A nanobody against a Parcubacteria plasmid stabilization protein

A phenylalanine on a strand near the start of the target chain marks this site, which it shares with helices bearing aromatic and charged side chains. The target is a plasmid stabilization protein from the Parcubacteria group, possibly a single domain of it.

Target sequence: MKIIFHRDFHKRYEKMRPSEQKRTDERIRIFQQNRSHPILNNHTLSYPYEGCRSINITGDLRAVFREIAPDVIRFIIAGTHAELYE

Starting nanobody: QVQLVESGGGVVQTGDSLMLSCTVSGHTFSKYSAGWFRQTPRKQREFVAAIGGSSGVAIYGNSVKGRFTVSRDNAKNMVYLRMNSLKPEDTAVYFCAVRKRPILGSFEEEQYDYWGQGTQVTVSS

Predicted structure:
Amino acid sequence: MKIIFHRDFHKRYEKMRPSEQKRTDERIRIFQQNRSHPILNNHTLSYPYEGCRSINITGDLRAVFREIAPDVIRFIIAGTHAELYE
Amino acid sequence: QVQLVESGGGVVQTGDSLMLSCTVSGHTFSKYSAGWFRQTPRKQREFVAAIGGSSGVAIYGNSVKGRFTVSRDNAKNMVYLRMNSLKPEDTAVYFCAVRKRPILGSFEEEQYDYWGQGTQVTVSS
Repeated sequence: MKIIFHRDFHKRYEKMRPSEQKRTDERIRIFQQNRSHPILNNHTLSYPYEGCRSINITGDLRAVFREIAPDVIRFIIAGTHAELYE
Repeated sequence: QVQLVESGGGVVQTGDSLMLSCTVSGHTFSKYSAGWFRQTPRKQREFVAAIGGSSGVAIYGNSVKGRFTVSRDNAKNMVYLRMNSLKPEDTAVYFCAVRKRPILGSFEEEQYDYWGQGTQVTVSS
């Protein structure tokens, strides 16, 4: 599995608290091993993120991604529920 | 513009331990994730370990999990690889590498931006 990060994901990650960065790295590691792991709550998204999926990081912090090619994942943005949906 | 220098390689016996060090030049080292790779004479570079920028989260290649530990000291701009229970199969040139993003991400070598010149580790039976 190949994982790439959109510039917007990098920007948000760099603003996370150290504990949130740690949890993000841990969840992405779990995702690489088993994208269906229950702790991730990996699920499809609807408007405005049609075609994307979400995994849980901590609290209401989420990572939004899509499969852009077979076994190639791009993480597009991270944010709290409020940040993603306003 | 980032320079990496590995040290601590050498010749050891099977079962020995060894610690490799990597000095990373530049500012804001915590904004880089770091990794260790190794290459044998058969020319395949193998992922060994990686560690996130400020998160300290580590991942390991299957062949070294449970035996090797990656760590970092952001104040000293250092990355370490402690290798325990060394086997002849661990004989390789070991490279440290960094990526311009603190997020751990994946472990493909093409995602690393700067590389050291490598240090030889030889494990005799």

Every structure and binding effect described here is computed, not measured. Numbering is sequential along each chain, with no antibody scheme. The nanobody's CDR2 loop lies against the target helix running through Asp25, while CDR3 reaches Phe5, Tyr13 and their neighbors. Each candidate mutates the template, the best nanobody so far, and replaces it only by outperforming it.

Ile59Tyr, in CDR2, is predicted to weaken binding. Isoleucine packs against the target's Arg29, and with tyrosine the complex cannot be modelled reliably. The larger ring may not fit there.

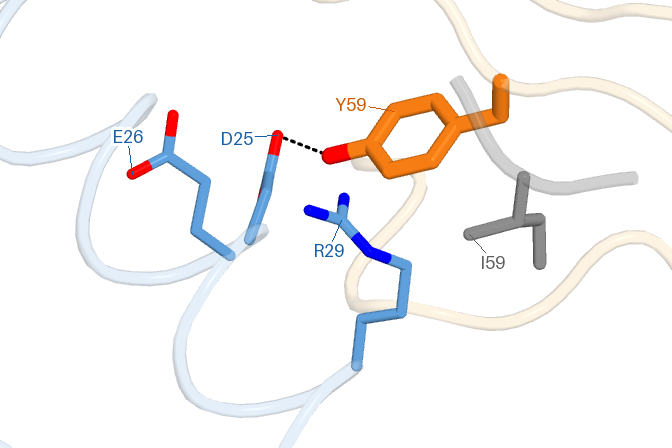
Ile59Tyr near target Asp25, Glu26 and Arg29, with the old side chain gray, the new one orange and target residues blue. Dashes in these pictures mark polar contacts in a single prediction; the discussion ignores those that don't recur across predictions.

For Ser106Arg, in CDR3, the prediction is weaker binding. Serine only grazes the target's Ile3 and Gln32, and the arginine variant has no dependable placement. A long, charged side chain may be hard to accommodate even at this margin.

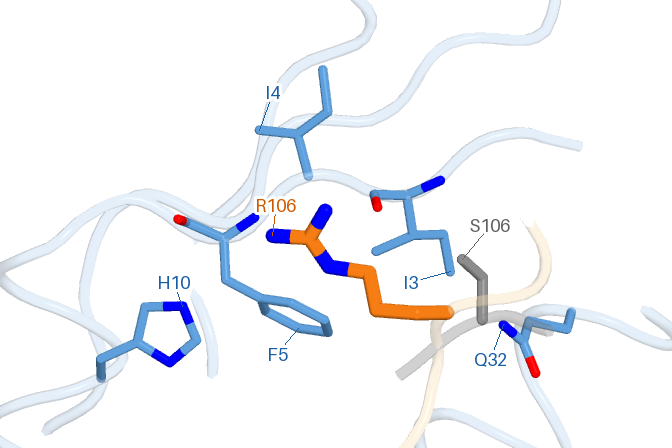
Ser106Arg with target Ile3, Phe5, His10 and Gln32.

Together, Ile103Glu and Gly105Ile in CDR3 are predicted to weaken binding. Ile103 rests against the target's Phe5, Phe9, Tyr13 and Ile28, while the Gly105 backbone hydrogen-bonds to target Gln32. The variant's position is uncertain. Either burying a charge or stiffening the loop could be responsible.

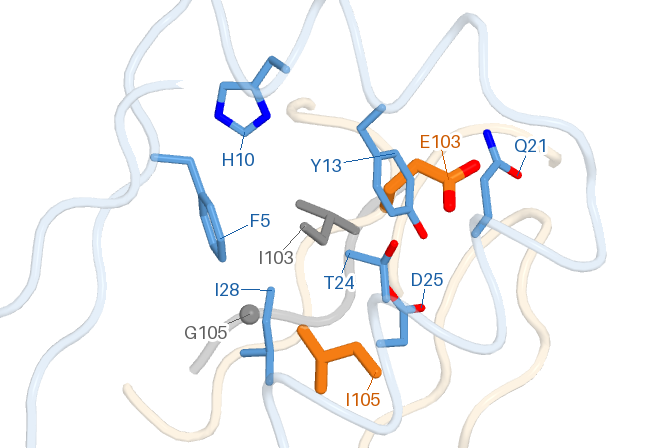
Ile103Glu and Gly105Ile, laid onto the earlier pose, with target Phe5, Tyr13 and Ile28.

The CDR2 pair Ser55Pro and Ala58Asn is expected to weaken binding. Ser55 packs on the target's Lys22 and Asp25 and hydrogen-bonds to the latter, while Ala58 brushes target Arg29. No trustworthy complex emerges. Proline cannot donate a hydrogen bond, though asparagine may share the blame.

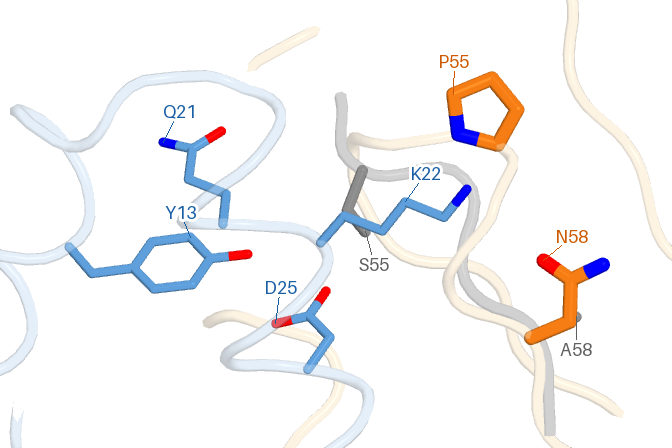
Ser55Pro and Ala58Asn, laid onto the earlier pose, with target Gln21, Lys22 and Asp25.

Leu104Phe, in CDR3, is predicted to weaken binding. Leucine lies against the target's Asp25, and phenylalanine leaves the docking unresolved. A flat, rigid ring may follow this helix less well.

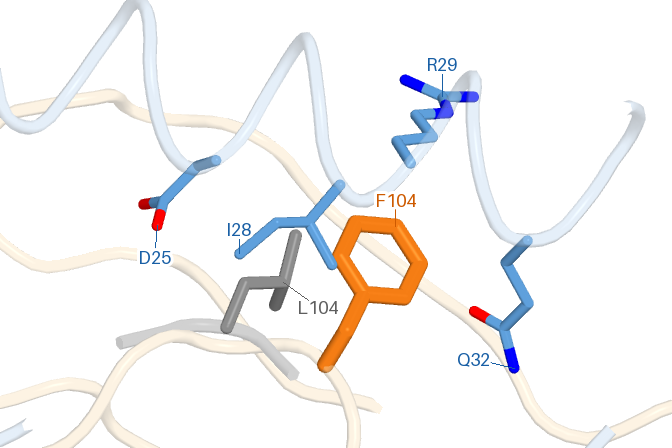
Leu104Phe with target Asp25, Ile28, Arg29 and Gln32.

Ile103Val is predicted to strengthen binding, and it becomes the template. Valine, one carbon smaller, keeps the target's Phe5 and Tyr13 but gives up Phe9 and Ile28. The contacts alone do not explain the gain; perhaps the loop seats more easily.

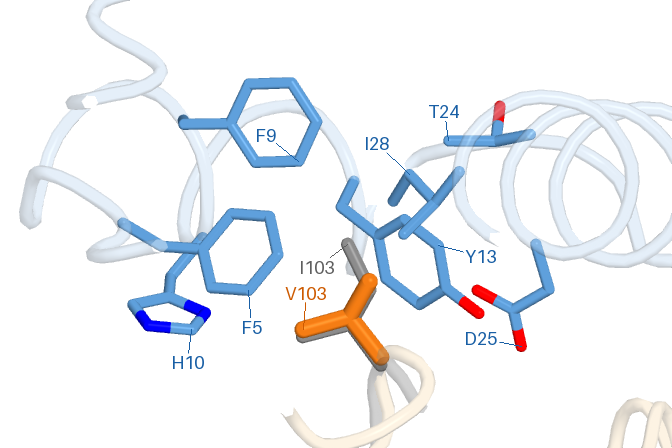
Ile103Val with target Phe5, Phe9, Tyr13 and Ile28.

With Arg99Trp and Phe107His in CDR3, the prediction is stronger binding, and both carry forward. Arginine packs on the target's Phe5, whereas tryptophan covers both Phe5 and His10. Either ring at 107 just skims target Met1 and Gln32. Broader aromatic packing is a plausible cause, but neither mutation is tested alone.

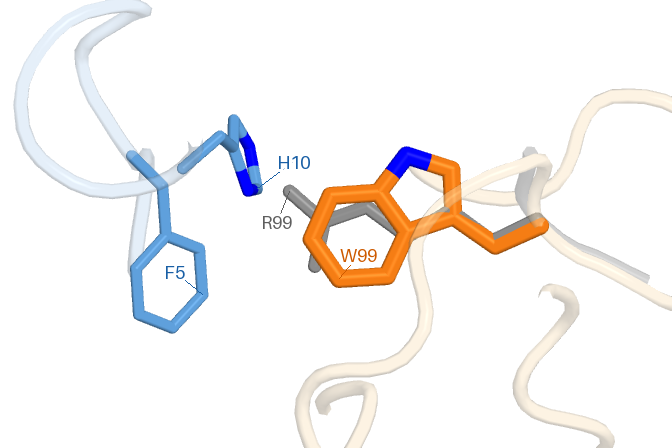
Arg99Trp with target Phe5 and His10.

Ser55His is predicted to weaken binding greatly. Histidine packs on the target's Pro18, Gln21 and Lys22 and hydrogen-bonds to Gln21, but loses serine's packing and hydrogen bond with Asp25. The ring seems too large for serine's niche.

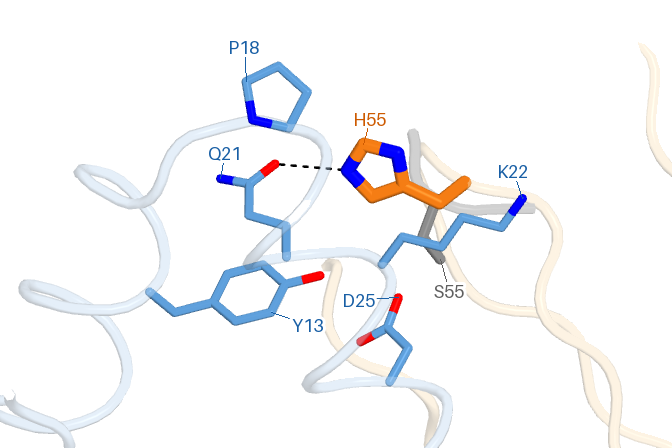
Ser55His with target Pro18, Gln21, Lys22 and Asp25.

Val103Ile with Glu108Gln, in CDR3, is expected to weaken binding sharply. The nanobody shifts, and residue 103 leaves the target's Phe5 and Tyr13 to graze Asp25. Gln108 keeps target Lys2 and hydrogen-bonds to the Ile3 backbone. CDR2 slides toward target Pro18 and Lys22, losing packing on Asp25 and Glu26. The new contacts apparently cannot compensate, whichever mutation drives the move.

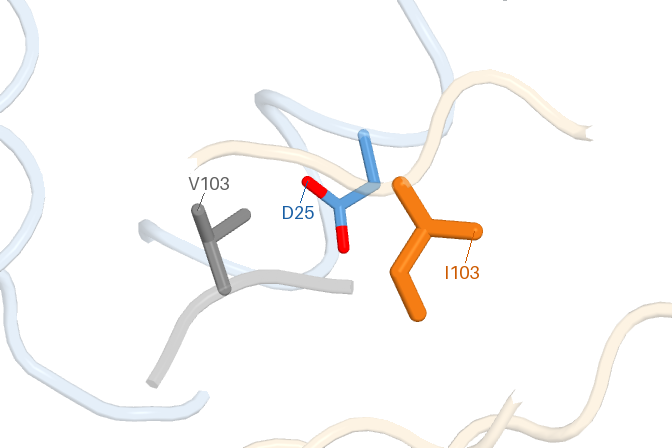
Val103Ile with target Asp25, the old binder laid onto the new pose.

Gly105His and His107Trp are jointly predicted to weaken binding. Residue 105 trades its backbone hydrogen bond to the target's Gln32 for packing on Phe5. Residue 107, previously marginal, packs on target Gln32 and hydrogen-bonds to the Met1 backbone, and binder Glu110 gains a salt bridge with target Lys2. These additions leave the decline unexplained, though losing glycine may strain the loop.

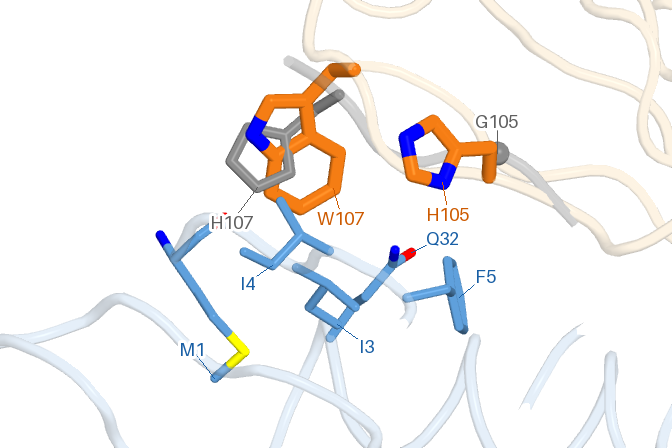
His107Trp and Gly105His with target Met1, Phe5 and Gln32.

For Pro102Thr with Glu108Asp, in CDR3, the prediction is much weaker binding. Proline packs on the target's Tyr13 and Glu14, which threonine scarcely reaches. The shorter acid at 108 moves from target Lys2 to Ile4. Binder Leu104 and His107 gain contacts, but Ala58 loses a backbone hydrogen bond to target Arg29. Either mutation may reshape the loop.

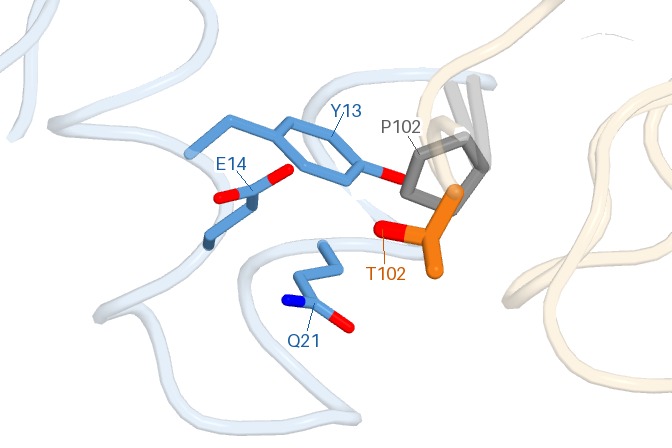
Pro102Thr with target Tyr13, Glu14 and Gln21.

Ser54Thr in CDR2, combined with His107Phe, is predicted to strengthen binding, giving a new template. Threonine preserves serine's hydrogen bond to the target's Gln21, and the restored phenylalanine, like histidine, hardly meets target Met1 and Gln32. Unchanged contacts offer no explanation, and the credit cannot be divided.

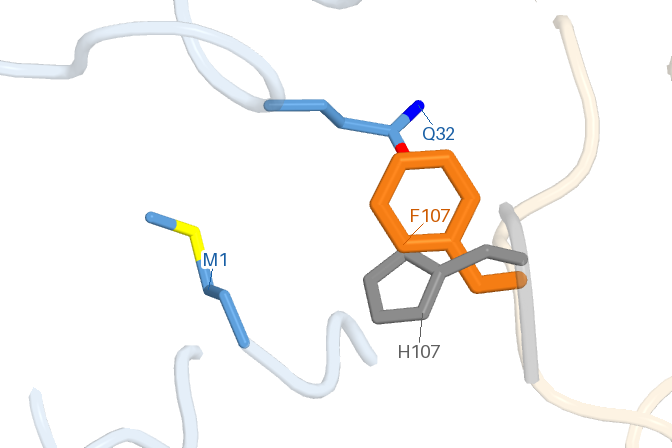
His107Phe with target Met1 and Gln32.

Pro102Val is predicted to weaken binding substantially. Valine holds the target's Tyr13 but releases Glu14. Binder Arg101 also loses its salt bridge to that glutamate, and Ile59 its packing on target Gln32. As with threonine, the result suggests that proline's ring sets the loop's shape.

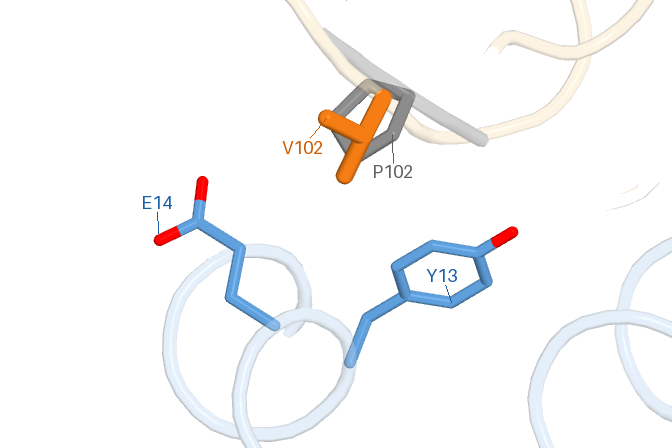
Pro102Val with target Tyr13 and Glu14.

Thr28Ser, in CDR1, is predicted to leave binding essentially unchanged, so the template stays. Neither residue has a lasting contact with the target, which probably makes the methyl group unimportant.

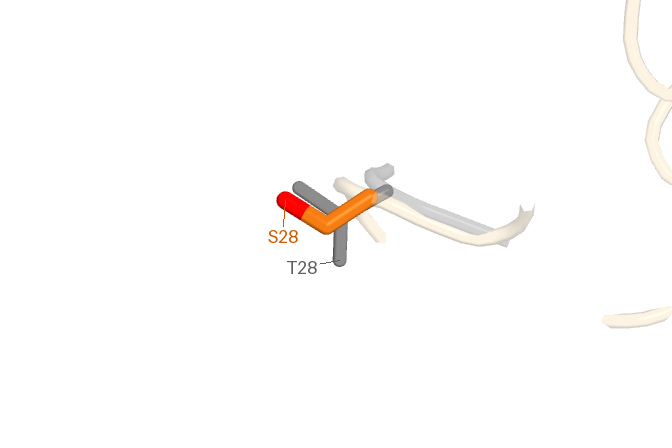
Thr28Ser, with no target residue close enough to draw.

Gln111Glu, in CDR3, is expected to weaken binding considerably. In this template glutamine only brushes the target's Ile3 and Phe5, and glutamate makes no stable contact. Binder Leu104 gains target Ile28, while Ile59 loses target Gln32. Such small changes hardly account for the drop, though a charge may be unwelcome beside this nonpolar stretch.

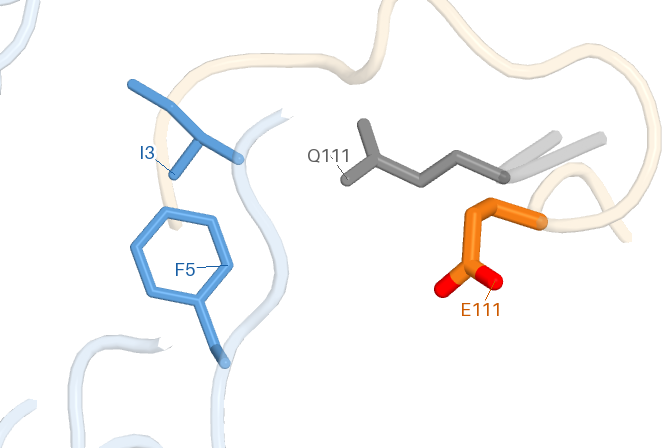
Gln111Glu with target Ile3 and Phe5.

With Val57Asn, in CDR2, the prediction is far weaker binding. Valine packs against the target's Asp25, Glu26 and Arg29, and asparagine yields no credible arrangement. Charged residues have nonpolar stems, which valine probably covers better than an amide can.

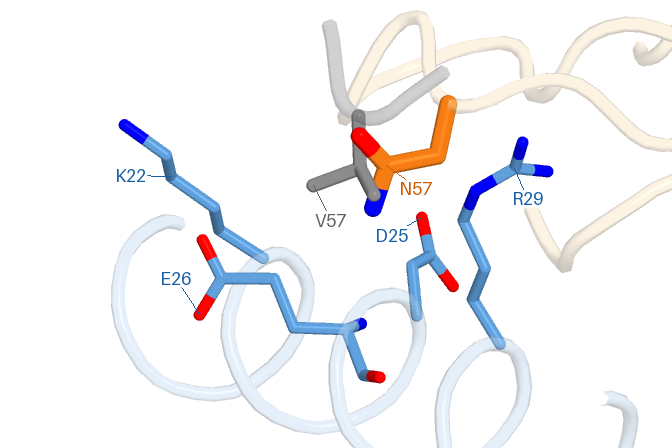
Val57Asn with target Lys22, Asp25, Glu26 and Arg29.

Ser55Thr is predicted to weaken binding. Threonine retains serine's contacts with the target's Lys22 and Asp25, including the hydrogen bond, and adds packing on Gln21. However, binder Thr54 loses its hydrogen bond to that glutamine, so even one extra methyl seems to crowd this spot.

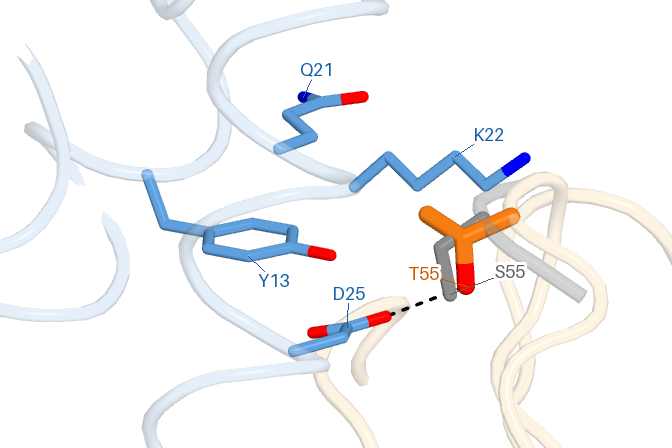
Ser55Thr with target Gln21, Lys22 and Asp25.

Arg101Phe and Leu104Arg, in CDR3, are together predicted to weaken binding severely. Arg101 packs on the target's His10 and forms a salt bridge with Glu14. Leu104 packs on target Asp25 and Arg29, its backbone hydrogen-bonding to Asp25. The variant cannot be placed with confidence. Removing the salt bridge or putting a positive charge beside Arg29 could each contribute.

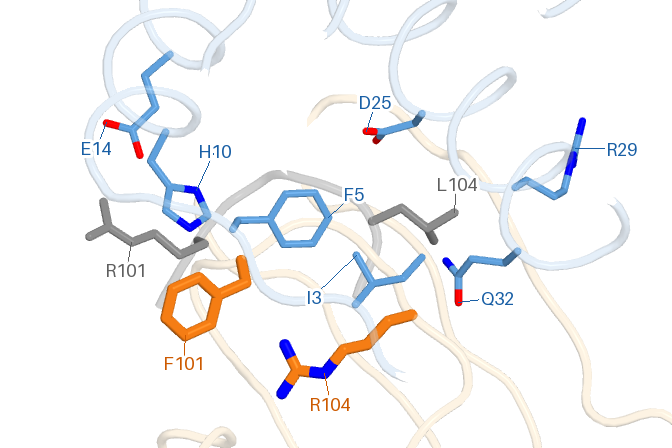
Leu104Arg and Arg101Phe, laid onto the earlier pose, with target His10, Glu14, Asp25 and Arg29.

The best design overall differs from the start by Ser54Thr, Arg99Trp and Ile103Val, position 107 having returned to phenylalanine. Its interface is modelled with confidence, and it is predicted to bind far more strongly than the starting nanobody.

Final nanobody: QVQLVESGGGVVQTGDSLMLSCTVSGHTFSKYSAGWFRQTPRKQREFVAAIGGTSGVAIYGNSVKGRFTVSRDNAKNMVYLRMNSLKPEDTAVYFCAVWKRPVLGSFEEEQYDYWGQGTQVTVSS

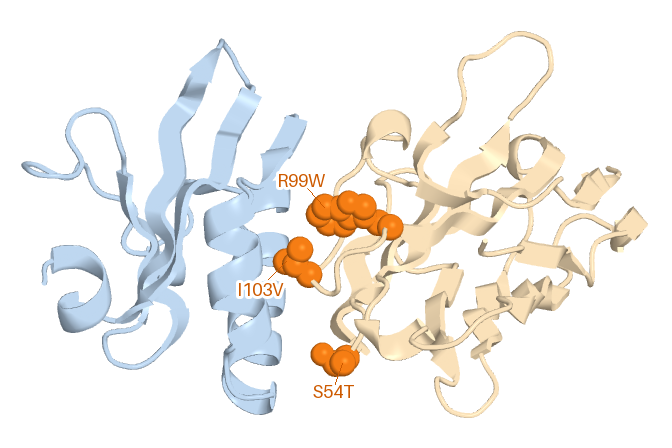
The whole final complex, target pale blue and binder pale orange, with side chains that differ from the start as orange spheres.

In CDR3, the predictions favor nonpolar cover for the target's Phe5, His10 and Tyr13: tryptophan at 99, proline at 102 and a compact valine at 103. They also favor keeping Arg101 opposite target Glu14, Leu104 against target Asp25 and Arg29, and Glu108 beside target Lys2, although the evidence for 99, 101 and 108 comes only from paired mutations.

In CDR2, the predictions favor small hydroxyl side chains, Thr54 for the target's Gln21 and Ser55 for its Asp25. Beside them, aliphatic Val57 and Ile59 lie along the charged helix, and the Ala58 backbone hydrogen-bonds to target Arg29. The changes to avoid are extra bulk at 55, 59 or 104, an amide at 57, arginine at 106, glutamate at 111, and replacement of Pro102 or, less certainly, Gly105. On this target, additional contacts do not by themselves mean stronger predicted binding.